Designing a Minibinder for Nitrogen Regulatory Protein P-II

The target is a bacterial nitrogen regulatory protein P-II, and the sequence used here may cover just one domain. Its binding site is a largely hydrophobic patch of beta strands with loops at the borders.

Target sequence: MKLVIAVVQNDDADAVIDALLEHDFRATRLASTGGFLRRGNTTLLIGVEDAQVDTVLDLIREHAVTRTRQQGPTGEVQPAAATVFVLNLEDYQRL

Starting design, a minibinder of 64 residues: SSLPELIAEGLVNSAKNENDSDEKIEVALDAFDQLAEAYAASEEYENTFLRGAERFKAIVKAKQ

Folding the sequences together gives this model.
């Protein structure tokens, strides 16, 4: 078992969650922590089997791109669309 | 280990990656803050994530 922790921009969170649910993945949404001087982020927790990790990552990548367009192709400097951590849940499976 | 403890350990261990950018570090610390807020009803679990953020920062600094 793996836990995928995805940090996406607030504007992308609903699209990512909907895509994950459409593929039978459940995401837990945490509150964002943003200041008024920058966009907040949404943290998602997605528990999956090892074989499903790449599918979840592809879904996140496909749906977490809306905010990178705001700087435009001519800007060429943009923040990451999503940051993802993949954790091992061996204790859960081995008990 | 509880699920909050497993999450905190996993995030702390991610700090051992070699070439973390300042942006990746900030994002990870935001995740710790959001997790602490999500578990604020349990002082123990809230502190697990607050201490985890400090451990994450210490590992990043030691790589410098």
């Amino acid at each position: 078992m793996k836990l995928v922790i995805a940090v996406v921009q607030n504007d992308d969170a609903d699209a990512v969650i909907d895509a994950l649910l459409e593929h039978d993945f459940r995401a837990t949404r945490l509150a964002s922590t943003g200041g008024f001087l920058r966009r907040g982020n949404t943290t998602l927790l997605i528990g999956v089997e090892d074989a499903q990790v790449d599918t979840v990552l592809d879904l996140i990548r496909e749906h977490a791109v809306t905010r990178t367009r705001q700087q435009g192709p001519t800007g060429e400097v943009q923040p990451a669309a999503a940051t993802v951590f993949v954790l091992n849940l061996e204790d859960y499976q081995r008990l | 280990s509880s699920l909050p403890e497993l999450i905190a350990e996993g995030l702390v261990n991610s700090a051992k990656n070699e070439n973390d950018s300042d942006e990746k570090i900030e994002v990870a610390l935001d995740a710790f803050d959001q997790l602490a807020e999500a578990y604020a009803a349990s002082e123990e679990y809230e502190n697990t994530f607050l201490r985890g953020a400090e451990r994450f920062k210490a590992i990043v600094k030691a790589k410098q």

The binder lays two helices across this site. On helix 1, I7 rests against target L3, L11 against target I5 and F85, and S14 against target F85. On helix 2, V27 meets target V7 and T83, A28 meets target F85, and Q34 and L35 meet target L30. Binder Q34 also hydrogen-bonds to target N41 and T43, and binder E23 to the backbone of target A80.

All structures and binding effects here are computed rather than measured, so they may be mistaken. Each step mutates the working design, the best variant so far, and is compared with it.

1. Problem: What happens when two interface leucines change together, in L11I+L35Y? Solution: The variant ranks lower, and the starting design stays. Binder L11 normally contacts target I5 and F85, and binder L35 contacts target L30, but the mutant cannot be placed reliably on the target. Its contacts are therefore unknown, and either mutation could be responsible.

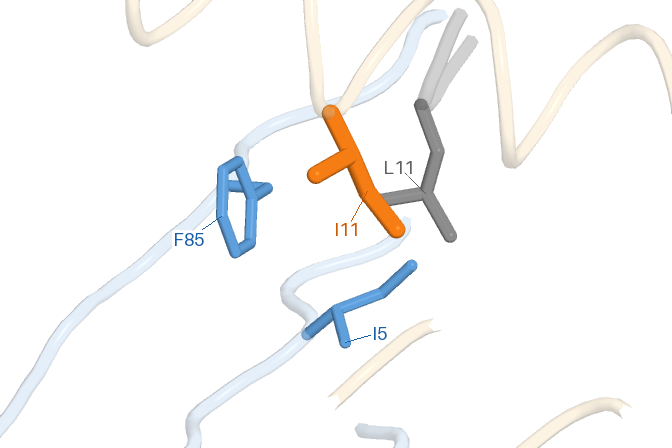
L11I near target I5 and F85, with the variant laid onto the earlier design's pose, the old side chain gray, the new one orange and target residues blue. Each close-up shows one of several predicted models, with close polar atoms joined by dashes; a bond that most other predictions lack is treated as absent in the text.

2. Problem: How does a polar amide on helix 1 fare, with L6Q? Solution: Predicted affinity is higher, and L6Q enters the working design. Leucine only grazes target L87 and L89, whereas glutamine hydrogen-bonds to the backbone of target E90. Binder L3 also gains contact with target L89. These gains appear to outweigh the loss of the bond from binder E23 to target A80.

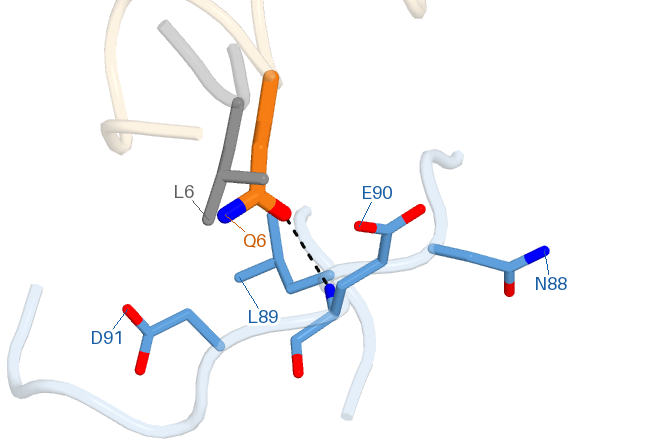
L6Q beside target N88, L89, E90 and D91.

3. Problem: What does an aromatic ring on helix 2 do, with L35F? Solution: The ranking is about the same, so leucine stays. Phenylalanine keeps the contact with target L30 and extends to target I5 and L45, while binder E23 regains its bond to target A80. The ring seems to fit, but broader contact brings no clear advantage in this design.

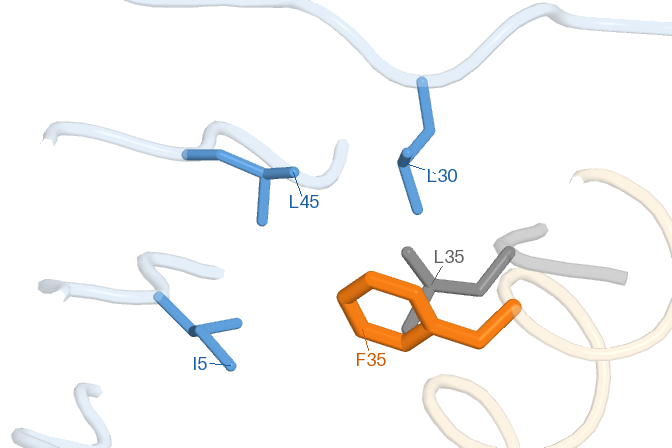
L35F with target I5, L30 and L45.

4. Problem: What follows when a glycine on helix 1 acquires a side chain, in G10L? Solution: The modelled interaction gets weaker, and the mutation is dropped. Glycine scarcely reaches target L87, while leucine presses against target F85 and L87. Binder Q6 and I7 gain contacts too, but binder L3, L11 and A28 lose theirs with target L89, I5 and F85, respectively. The added bulk may change how both helices sit.

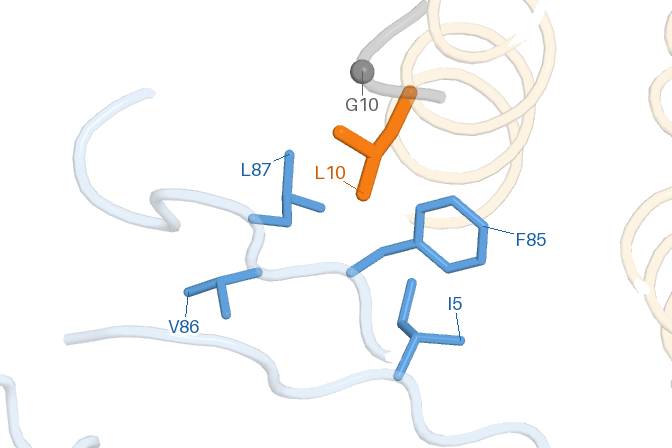
G10L among target I5, F85, V86 and L87.

5. Problem: How does a small polar residue compare with leucine, in L35S? Solution: Predicted affinity is much lower, so the working design is unchanged. Leucine lies against target L30, but the serine variant has no trustworthy bound structure to inspect. Since phenylalanine is tolerated here, a reasonable inference is that this spot needs a sizeable nonpolar side chain.

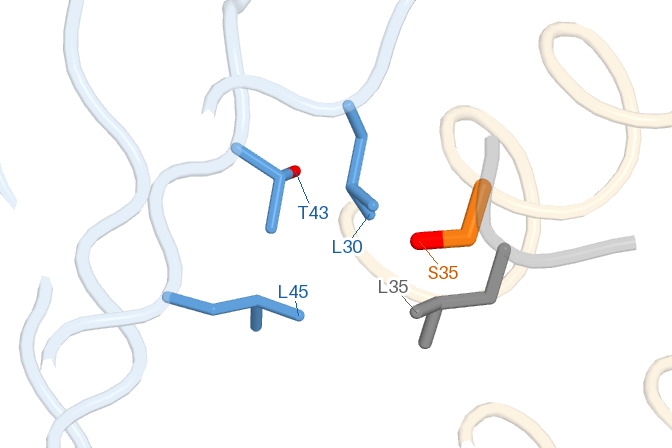
L35S near target L30, T43 and L45.

6. Problem: What does a positive charge do near the target's acidic E90 and D91, with Q6R? Solution: It is predicted to impair binding, and glutamine is retained. Arginine lies along target L89 and D91, but gives up the hydrogen bond to the backbone of target E90 and forms no salt bridge in return. A well-placed bond seems to matter more here than nearby opposite charges.

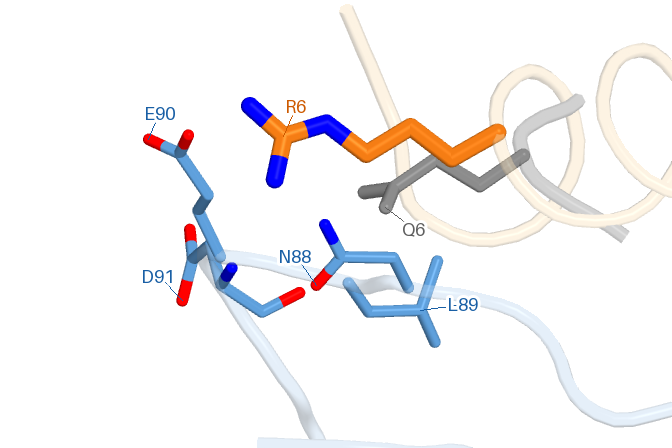
Q6R alongside target N88, L89, E90 and D91.

7. Problem: What comes of exchanging an acid for a ring early in helix 2, with E23F? Solution: Predicted affinity hardly moves, and glutamate stays. In the working design it only brushes target P79 and A80, while phenylalanine settles against P79. Aromatic rings often pair well with proline, but this contact at the rim of the site apparently adds little.

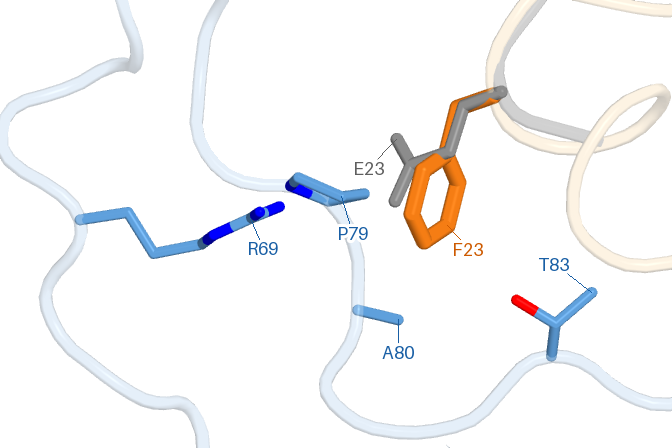
E23F with target R69, P79, A80 and T83.

8. Problem: How does I7V+D33L, with a mutation on each helix, compare? Solution: The pair ranks lower and is set aside. Binder I7 packs against target L3, which the shorter valine only skims. Binder D33 forms a salt bridge with target R38, while leucine there finds no lasting partner. Either loss could explain the decline, which comes despite a new contact between binder V27 and target F85.

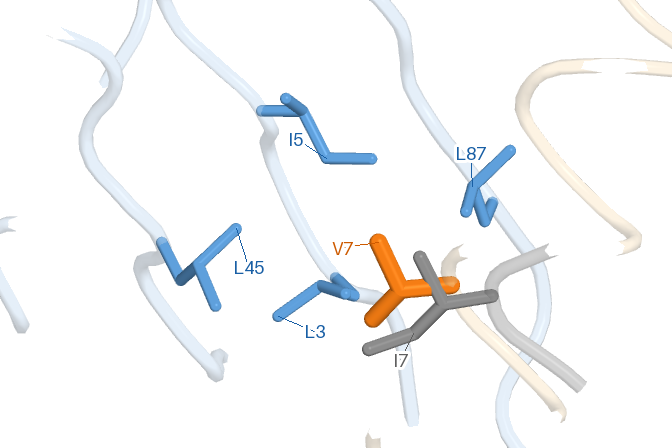
I7V among target L3, I5, L45 and L87.

9. Problem: What is the effect of L3V, near the start of the binder's helix 1? Solution: The modelled interaction is essentially unchanged, and leucine is kept. Leucine touches target L89 and L95, whereas valine touches target Y92. One nonpolar contact may be about as useful as another along this end of the target chain.

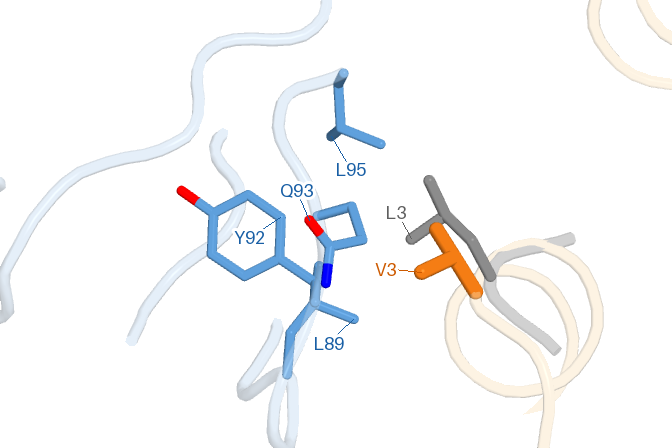
Binder mutation L3V beside target L89, Y92, Q93 and L95.

10. Problem: What happens with an added methyl on helix 1 and a ring on helix 2, in G10A+E37Y? Solution: The variant ranks far lower, and neither mutation is kept. Beforehand, binder G10 sits just within reach of target L87, and binder E37 rests on target S32. Afterward, the binder's placement is too uncertain for contacts to explain the drop or assign it to one mutation.

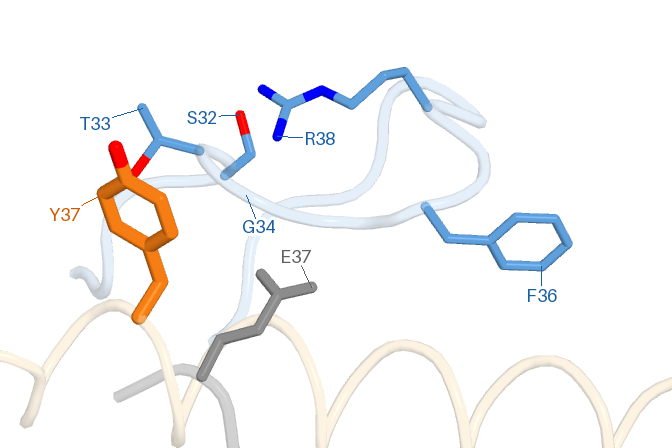
E37Y near target S32, T33, G34, F36 and R38.

11. Problem: Tyrosine can both pack and hydrogen-bond, so how does Q6Y fare? Solution: Predicted affinity is lower, and glutamine remains. Tyrosine spreads over target N88, L89, D91 and Y92, and bonds to the backbone of N88 instead of E90. Binder L3 also loses target L89. As with arginine, the result suggests that the particular bond to target E90 is hard to replace.

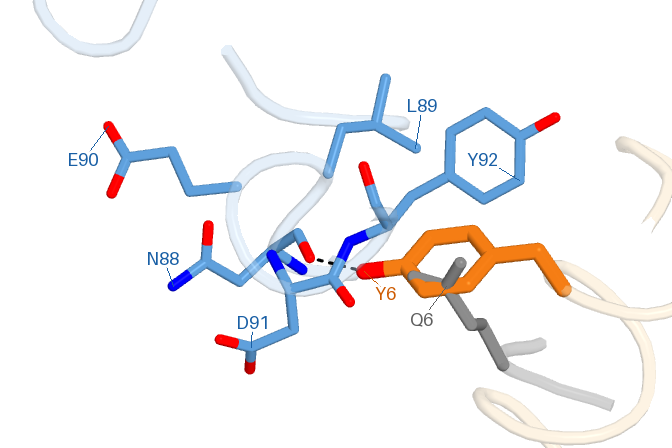
Q6Y with target N88, L89, E90, D91 and Y92.

12. Problem: What does a long, flexible side chain do in place of glycine, with G10M? Solution: The modelled interaction gets much weaker, so glycine stays. Glycine makes only glancing contact with target L87, and no dependable arrangement emerges for methionine. Taken with G10L, this suggests that there is little room between helix 1 and the target strand.

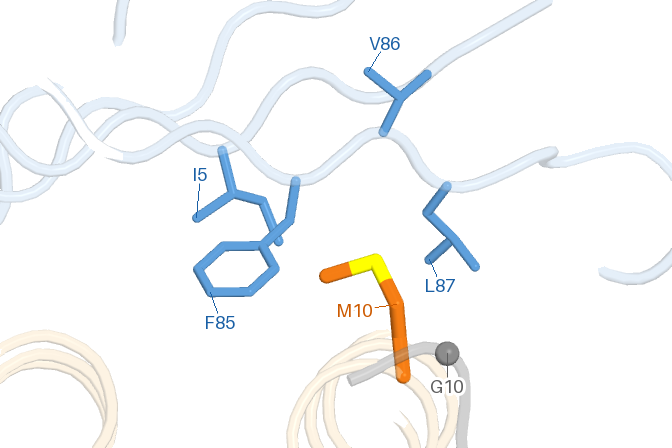
G10M near target I5, F85, V86 and L87.

13. Problem: How does the neighboring position respond to L11Y? Solution: The mutation is predicted to impair binding severely and is discarded. Leucine nestles against target I5 and F85, but where the tyrosine variant would sit is unclear. Its larger ring may crowd these residues, or its hydroxyl may lack a partner in such oily surroundings.

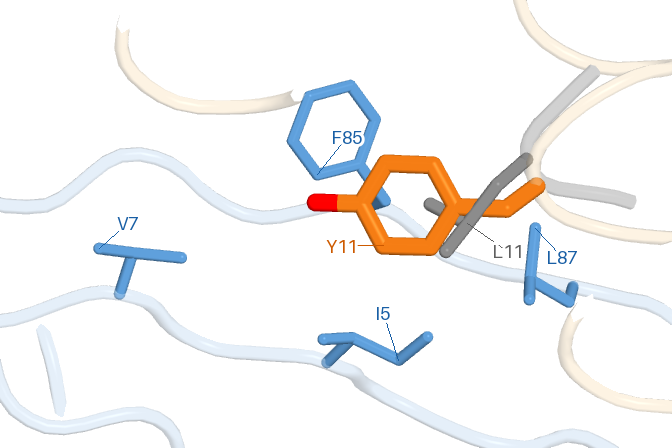
L11Y among target I5, V7, F85 and L87.

14. Problem: What happens when an alanine in the middle of helix 2 grows, with A31L? Solution: Predicted affinity is much higher, and A31L joins the working design. Alanine hardly reaches target V7 and T43, whereas leucine packs against both, and against target I5 and F85. Binder K24 now contacts target T83 and hydrogen-bonds to the backbone of target V84, while binder L11 shifts from target I5 to L87. Leucine probably fills a hydrophobic gap at the center of the interface.

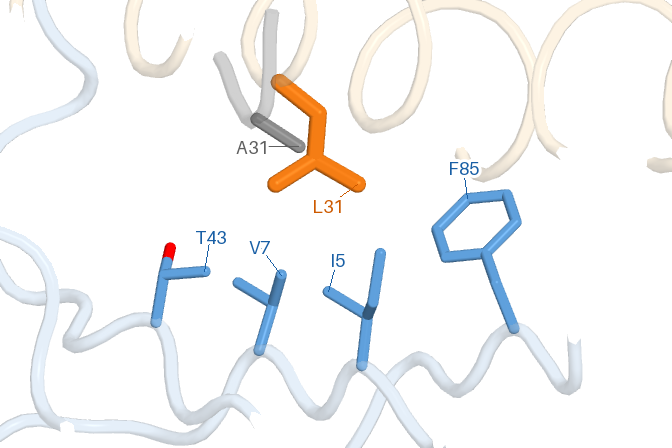
A31L with target I5, V7, T43 and F85.

15. Problem: How does a loop mutation combine with the phenylalanine of step 3, in D20L+L35F? Solution: The modelled interaction gets stronger, and both are carried forward. Binder F35 again adds target I5 and L45 to the contact with L30, while binder V27 loses target F85. Position 20, in a binder loop, has no persistent target contact before or after. The gain could come from the ring now that binder L31 is present, or from an indirect effect of the loop, and this step cannot separate them.

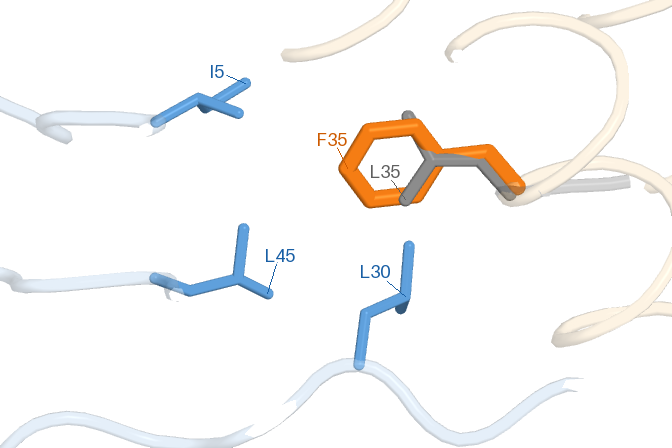
L35F against target I5, L30 and L45.

16. Problem: What results from S1H+V27L, at the binder's first residue and on helix 2? Solution: This combination ranks lower and is left behind. Serine and histidine alike make only faint contact with target E90. Binder V27 touches target V7 and T83, but leucine keeps only T83, and binder E23 loses target P79. The contacts point toward V27L as the cause, though it is not tested alone.

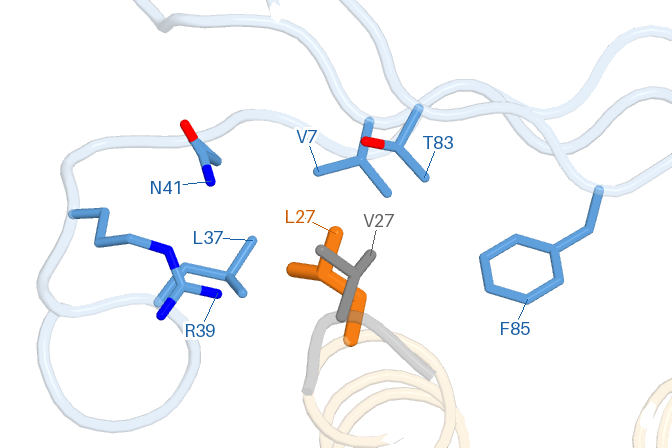
V27L with target V7, L37, R39, N41, T83 and F85.

17. Problem: What if two residues each grow by one carbon, in G10A+V27I? Solution: Together they are predicted to impair binding, so the working design stands. Alanine firms up glycine's marginal contact with target L87, and isoleucine adds target F85 to valine's contacts with V7 and T83. However, binder Q6 loses target L89, and binder L31 loses target V7. The local gains may unsettle packing elsewhere, though neither mutation can be singled out.

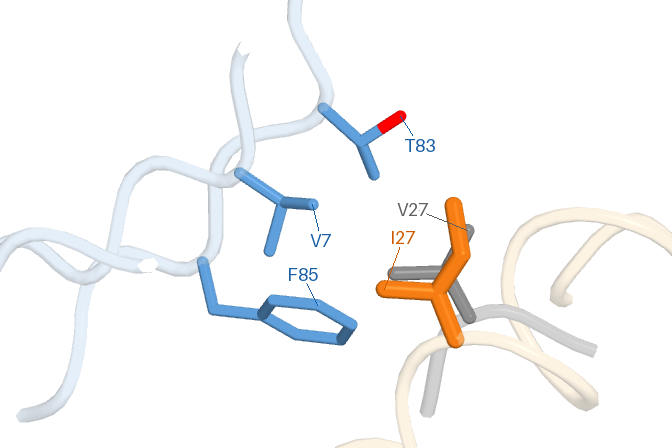
V27I beside target V7, T83 and F85.

18. Problem: What does removing a charge late in helix 2 do, with E37Q? Solution: The variant ranks about level, and glutamate is retained. In the working design, glutamate lightly touches the target loop at S32, T33 and G34. Glutamine hydrogen-bonds to target S32 and, through its own backbone, to target T33. Such bonds may do little more than replace bonds to water.

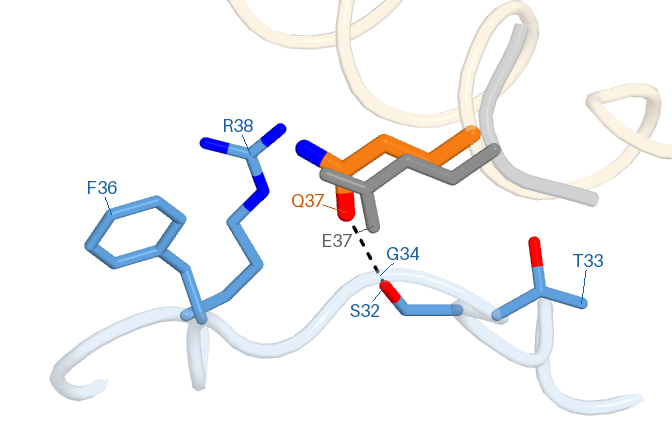
E37Q alongside target S32, T33, G34, F36 and R38.

19. Problem: How does tryptophan compare with leucine at the center, in L31W? Solution: Predicted affinity is far lower, and leucine stays. Both side chains contact target I5, V7, T43 and F85, and tryptophan adds a hydrogen bond to T43. Yet binder Q34 loses its own bond to that threonine, binder V27 loses target V7, and binder E23 loses target P79. The large ring probably overfills the space and displaces helix 2.

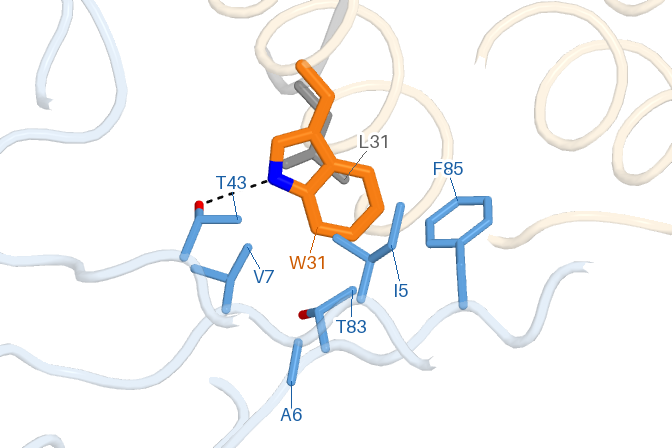
L31W among target I5, A6, V7, T43, T83 and F85.

The best design overall comes from step 15 and carries L6Q+D20L+A31L+L35F. It ranks far higher than the starting design, and its interface is predicted with confidence.

Final sequence: SSLPEQIAEGLVNSAKNENLSDEKIEVALDLFDQFAEAYAASEEYENTFLRGAERFKAIVKAKQ

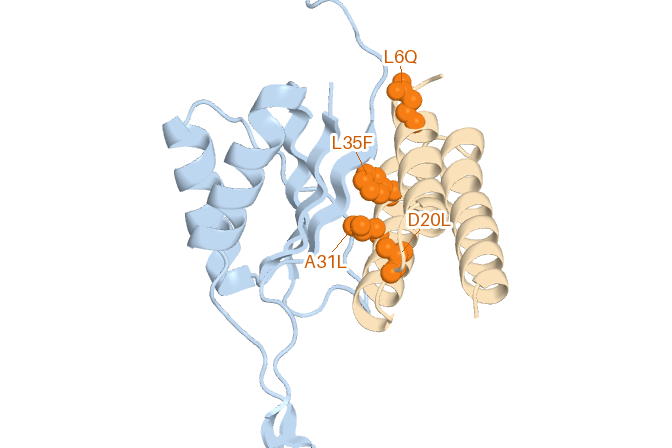
The whole final complex, with the target pale blue, the binder pale orange and the side chains that differ from the start as orange spheres.

What, then, does this target want from a binder? The predictions favor a closely fitted hydrophobic face over target I5, V7, F85 and L87. Binder position 31 is the clearest case, where leucine does much better than either alanine or tryptophan. Around it, binder I7, L11, V27 and A28 supply nonpolar packing, with S14 also resting on target F85. Binder position 35 suits leucine or phenylalanine against target L30, with phenylalanine ranking higher only alongside D20L in a design that already has L31.

Among polar contacts, the predictions favor glutamine at binder position 6, bonded to the backbone of target E90, over leucine, arginine or tyrosine. The final model also has hydrogen bonds from binder K24 to the backbone of target V84 and from binder Q34 to target T43, though neither position is varied. Binder positions 3, 23 and 37 each accept a substitution with little predicted effect.

The changes to avoid, on these predictions, are bulky residues in place of binder G10, tyrosine at 11, tryptophan at 31 and serine at 35. Shortening binder I7, removing the D33 charge and enlarging V27 also call for caution, although that evidence comes only from paired mutations. Extra contacts alone do not ensure higher predicted affinity, so each side chain is best judged by how the whole interface fits around it.